The starting design was a 77-residue helical minibinder directed at a bacterial DUF3800 domain-containing protein.

Target sequence: MNSKIFNIYCDESCHLENDGINVMILGAIWCPETEKKNIFEDLKALKKKHGFAPYWELKWNAVSPQRLSYYKELVQYYFLNPNLHFRALVVSNKNELDHNRFNQTHDEFYYKMYFDLLKTIFDPDYSYNVFIDIKDTRGSKKISKLHEYLCNKHYDFDRSIVKKIQQVRSHEVELIQLSDFLTGAVGYINRGLTTSNAKIEIVELIRSLSGYSLTKSTLFKENKMNIFVWKGGYRNA

Starting design: MSSSSEEEQRRRNRQLADLSRSELSEALRTSRISSSARKELEALAARVAQIAENGGDPTQVRRVFEELLAEARRSAS

Here is the predicted structure of the unmutated complex.
């Protein structure tokens, strides 16, 4: 069966960490809609194999050496499954942003970052369901405005490309959890952290299996471990 | 590292991609590889080529390809 619909699962959690290094990361995993059920079953089965309850929540910040074999097998699963794709937007110098001018467009900065994250994923020959774990109490309003923003930027006025954007809860959605994990790993190396040997081992495995450093932009057509390092600012007019 | 050393590395990586495709084609001609193993091997060979084309280091993906190809041949015999 030839799928014309992809599901995209986005993570925002790593941009909230305040460690004085001023690196913000957004990440997205996507897969064909037709493969979602099998992928979710595989991820749950992997948790069961390693002794986790089915509803145990995978999170990058909880990585520990006691569970290292699980995390390594998870990384291997990601890279061996040809239906899984990942992109991260890395903002590596955000302390140079002009917050005074940006304050007038605070929500616009948020939507622009999602546009930059997702724009190379969207192909007008396909349709996309976007799932986001928004922790902000204004989540439903942000979803509606983000959908309008993305459709306007893509001239998708009948919503045939960006079919829907839906807020989800991470404990129910395995690919939101995997997105958090991969985004966290990219964030870890881009922030220069060396505080956890377990996290270092996982990052090194991701580097070796991706073939990339994770700290430099890949070509835009890369669809397995796409990294976009954004060094721009919005300055002047 | 020099620009000519980077060019040689890119050439070697392209050769690994070509070799991977050639080895898979030969294995498919000479062995009855399962449908699921074939799909995985095709994806890995394509991944070696993509990494090489994008200026990455395909060495570890190439090793995974080699291991899975050898296992697929053993399982077919």

The binder met the target through its second and third helices and the loop between them. On helix 2, A43 and L44 rested against target P82 and L80, while R47, I51 and N54 faced the stretches around target G211 and E222. Loop residue D57 hydrogen-bonded to target G211, and on helix 3, Q60 and V61 lay against target S208 and L209. Every structure and binding effect described here was predicted by computation rather than measured.

## Design 1: R47K

Lysine replaced binder R47, which hydrogen-bonded to the target's S210 backbone, formed a salt bridge with E222 and lay against K224. Following R47K, the binder was predicted to bind far more weakly, and the mutation was dropped. The variant could not be placed reliably on the target, so its contacts offered no explanation.

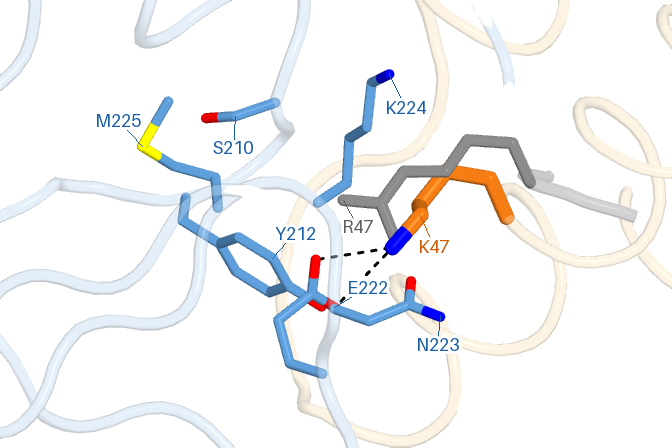
R47K near target S210, E222 and K224, with the old side chain gray, the new one orange and target residues blue. Only one of the repeated predictions is pictured each time, with dashes for its possible hydrogen bonds; the discussion ignores those that don't recur across predictions.

## Design 2: Q60G

Binder Q60, which leaned on target S208, became glycine. For the Q60G variant, the computed affinity improved, making it the best design so far. G60 only grazed target S208 and L209, and binder N54 lost its hydrogen bond and packing with target Y212. No new contact explained the gain, though removing the side chain may have let helix 3 settle more comfortably.

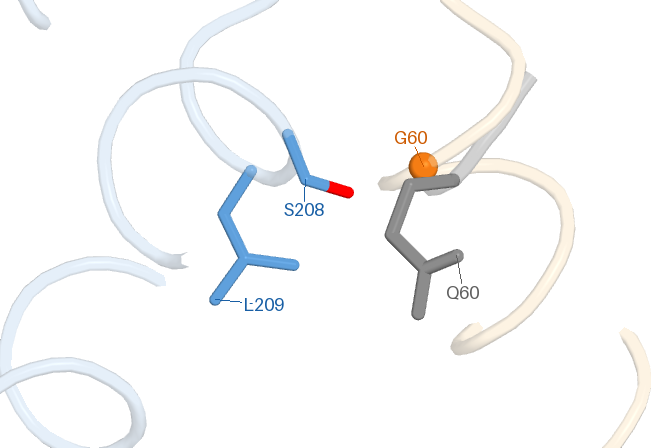
Q60G beside target S208 and L209.

## Design 3: I51V

With G60 carried forward, binder I51, which sat against target G211, was shortened to valine. Introducing I51V gave no real shift in predicted binding, and I51 stayed. V51 lightly brushed target S210, G211 and Y212, while binder V61 lost contact with target L209. The lost packing apparently contributed little.

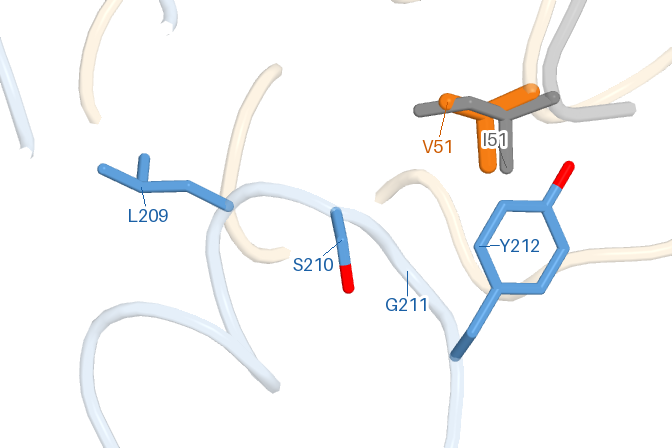
I51V with target L209, S210, G211 and Y212.

## Design 4: V64F

On helix 3, binder V64 scarcely reached target L209 and was changed to phenylalanine. The modelled interface after V64F was plausibly more stable, and this became the best design so far. F64 nestled against target Q76, L80 and L209, and binder L68 gained contact with L80. The larger ring probably bridged the two target helices, burying leucine surface that valine could not cover.

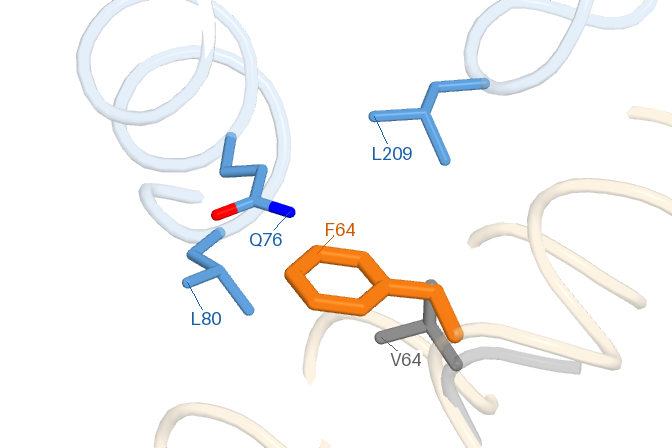
V64F among target Q76, L80 and L209.

## Design 5: R47H

In the binder now carrying G60 and F64, histidine replaced R47, the partner of target S210, E222 and K224. With R47H, predicted binding came out about equal to that of the best design so far, which kept R47. H47 touched target F79 and K224 and hydrogen-bonded to the L209 backbone, while binder Q50 gained a hydrogen bond to target E222. Either these contacts compensated, or the salt bridge had been worth little.

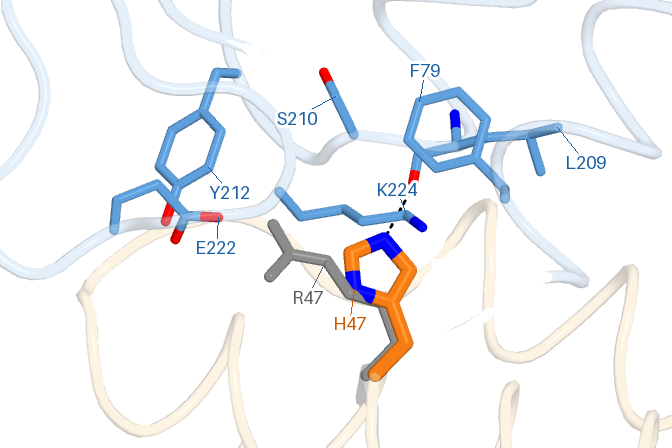
R47H with target F79, L209, E222 and K224.

## Design 6: N54F

Binder N54, which touched target L219 and K221 and hydrogen-bonded to E222, became phenylalanine. Following N54F, the binder was expected to bind about as strongly as before, so N54 remained. The ring lay against the same residues without the hydrogen bond, and binder E53 lost its salt bridge to target K221. Broader packing may have offset those polar losses.

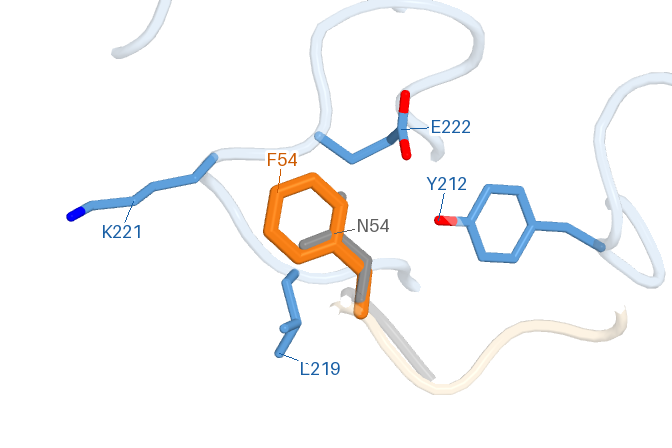
N54F near target L219, K221 and E222.

## Design 7: N54R

Arginine next took the place of binder N54 beside target L219, K221 and E222. For the N54R variant, the computed affinity held steady, and the mutation was not kept. R54 contacted the same residues and formed a salt bridge with target E222. The cost of ordering and desolvating a long, charged side chain may have cancelled the benefit.

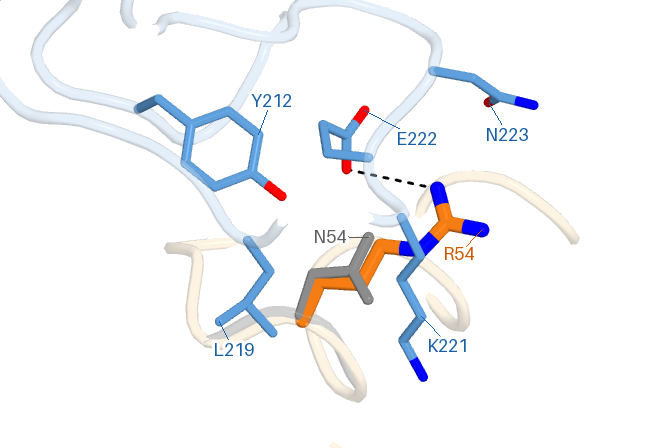
N54R alongside target L219, K221 and E222.

## Design 8: I51V

Binder I51, now resting on target S210 and G211, was again changed to valine, this time with F64 present. Introducing I51V brought no appreciable shift in predicted binding, and isoleucine was retained. V51 once more made only glancing contact with target S210, G211 and Y212, suggesting that isoleucine's extra carbon mattered little in either background.

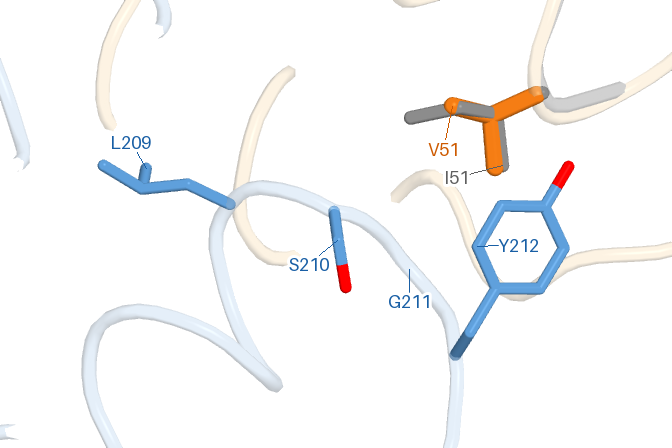
I51V facing target S210, G211 and Y212.

## Design 9: G60M

Binder G60, which just skimmed target S208 and L209, became methionine. The modelled interface after G60M was plausibly far less stable, so glycine stayed. The binder took a different pose, with M60 against target Q76, Y77 and L80. A long side chain probably fitted poorly in the earlier arrangement, consistent with the gain on removing glutamine.

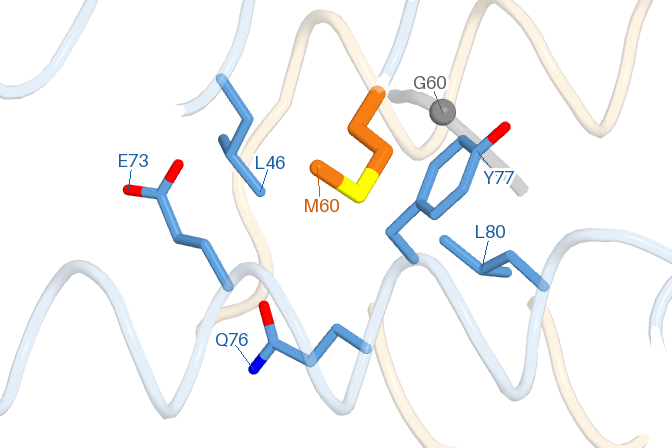
G60M near target Q76, Y77 and L80, with the old binder laid onto the new pose.

## Design 10: F64H

Histidine replaced binder F64, which spanned target Q76, L80 and L209. With F64H, predicted binding came out weaker than for the best design so far, and the mutation was discarded. H64 held on to target L209 alone, and binder A43 and L68 parted from target P82 and L80, respectively. The smaller, more polar ring was likely a poorer match for this leucine patch.

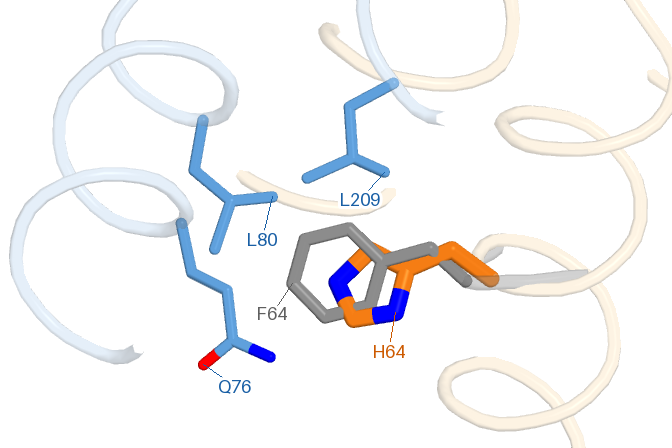
F64H with target Q76, L80 and L209.

## Design 11: N54V

Binder N54, with its packing against target L219 and K221 and its hydrogen bond to E222, became valine. Following N54V, the binder was predicted to bind more weakly, and N54 was kept. V54 touched target Y212 and L219 but not K221 or E222, and binder E53 lost its salt bridge to K221. Phenylalanine had lost that bridge without penalty, so the likelier cause was valine's failure to engage K221 and E222 itself.

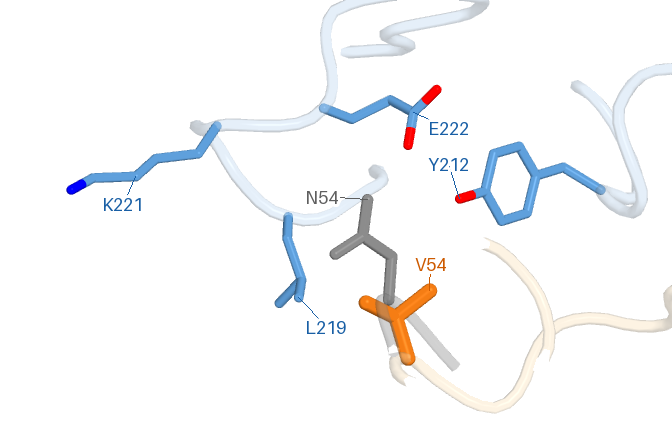
N54V near target Y212, L219, K221 and E222.

## Design 12: A43V

On helix 2, binder A43, which abutted target P82, was enlarged to valine. For the A43V variant, the expected affinity held steady, leaving alanine in place. V43 reached target L80 as well as P82. The position seemed to have room, but with L80 already contacted by binder L44, F64 and L68, there may have been little left to bury.

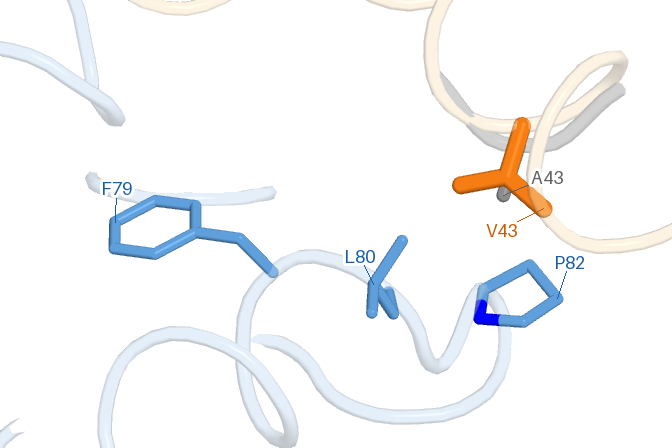
A43V beside target F79, L80 and P82.

## Design 13: R47A

Binder R47, which engaged target S210, E222 and K224, was cut back to alanine. Introducing R47A produced essentially no shift in computed binding, and it was not carried forward. A47 had no consistent contact with the target, implying that arginine's interactions brought little net benefit. Their loss was therefore unlikely to account for the lysine result, which arose in the starting design and remained unexplained.

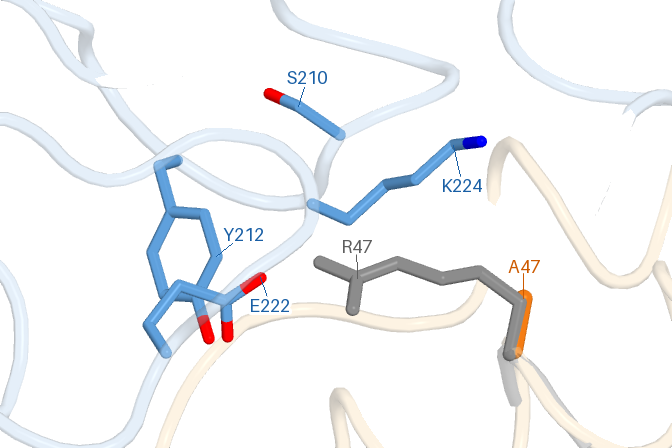
R47A with target S210, Y212, E222 and K224.

## Design 14: F64I

Isoleucine replaced binder F64 in its seat against target Q76, L80 and L209. The modelled interface after F64I was plausibly much less stable, and F64 stayed. I64 reached only target L209, and binder L68 lost target L80. Hydrophobicity alone appeared insufficient: like the original valine, this branched side chain probably lacked the reach to span both helices.

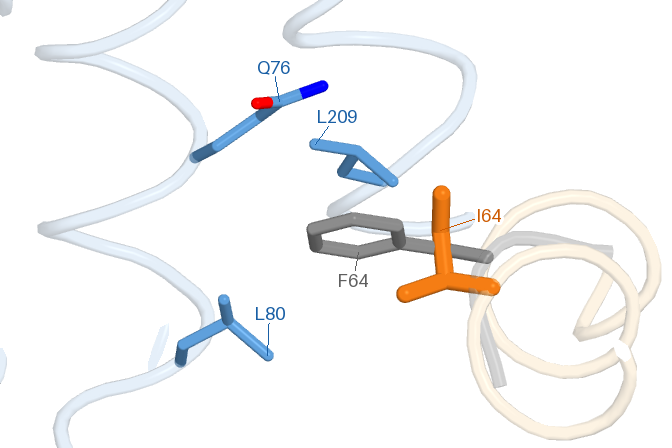
F64I near target Q76, L80 and L209.

## Design 15: F64W

Binder F64, in contact with target Q76, L80 and L209, was enlarged to tryptophan. With F64W, predicted binding came out about level with the best design so far, which went unchanged. W64 kept the same partners, although binder A43 and L68 lost target P82 and L80, respectively. The bigger ring may have covered the patch well enough to make up for its neighbours' lost contacts.

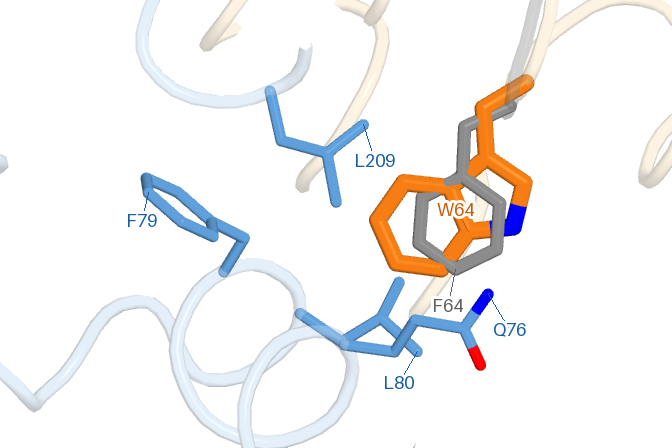
F64W among target Q76, F79, L80 and L209.

## Design 16: D57L

Binder D57, whose backbone hydrogen-bonded to the backbone of target G211, became leucine. Following D57L, the binder was predicted to bind far more weakly, so aspartate was retained. No dependable bound structure emerged to show why. Aspartate often stabilizes turns, and leucine may have disturbed the loop shape that presented this backbone to the target.

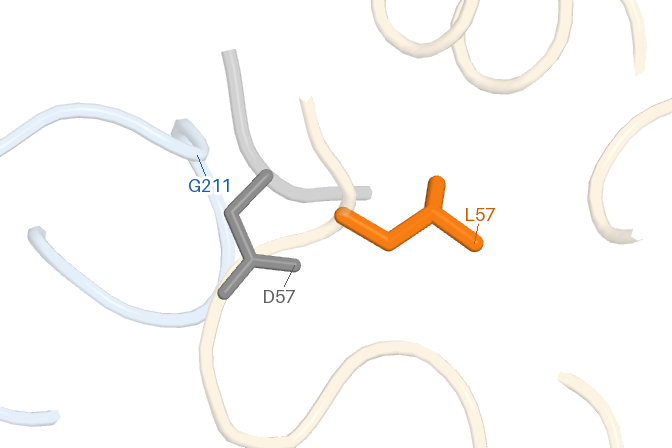
D57L near target G211, with the variant laid onto the earlier design's pose.

## The final design and what the predictions favored

The best design overall was design 4, carrying Q60G and V64F. It was predicted to bind far better than the starting design, with a confidently modelled interface.

Final design: MSSSSEEEQRRRNRQLADLSRSELSEALRTSRISSSARKELEALAARVAQIAENGGDPTGVRRFFEELLAEARRSAS

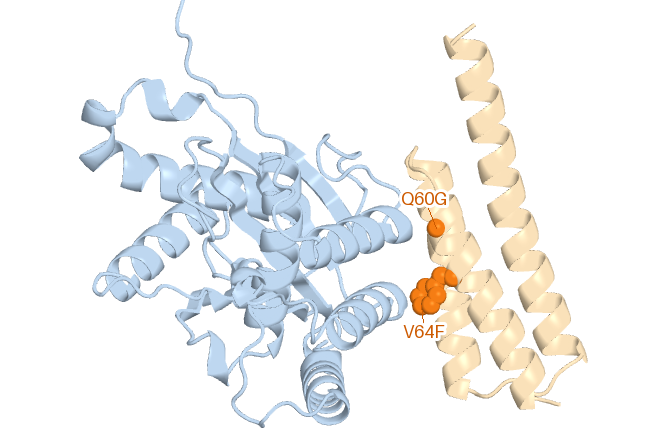
The final complex, with the target pale blue, the binder pale orange and the changes from the start, Q60G and V64F, as orange spheres.

The predictions favored a large, mostly nonpolar aromatic residue at binder position 64, either phenylalanine or tryptophan, spanning target Q76, L80 and L209. Valine, isoleucine and histidine all did worse. Around that anchor, binder E40, L44 and L68 lay against target L80.

They also favored glycine over glutamine or methionine at binder position 60, and aspartate over leucine at loop position 57, beside target G211. Position 54 did best with a side chain that engaged target K221 and E222 as well as L219, which asparagine, arginine and phenylalanine managed and valine did not.

Binder positions 43 and 51 accepted valine without gain. Position 47 tolerated histidine and alanine despite arginine's polar contacts, but the predictions argued against lysine there, at least in the starting design.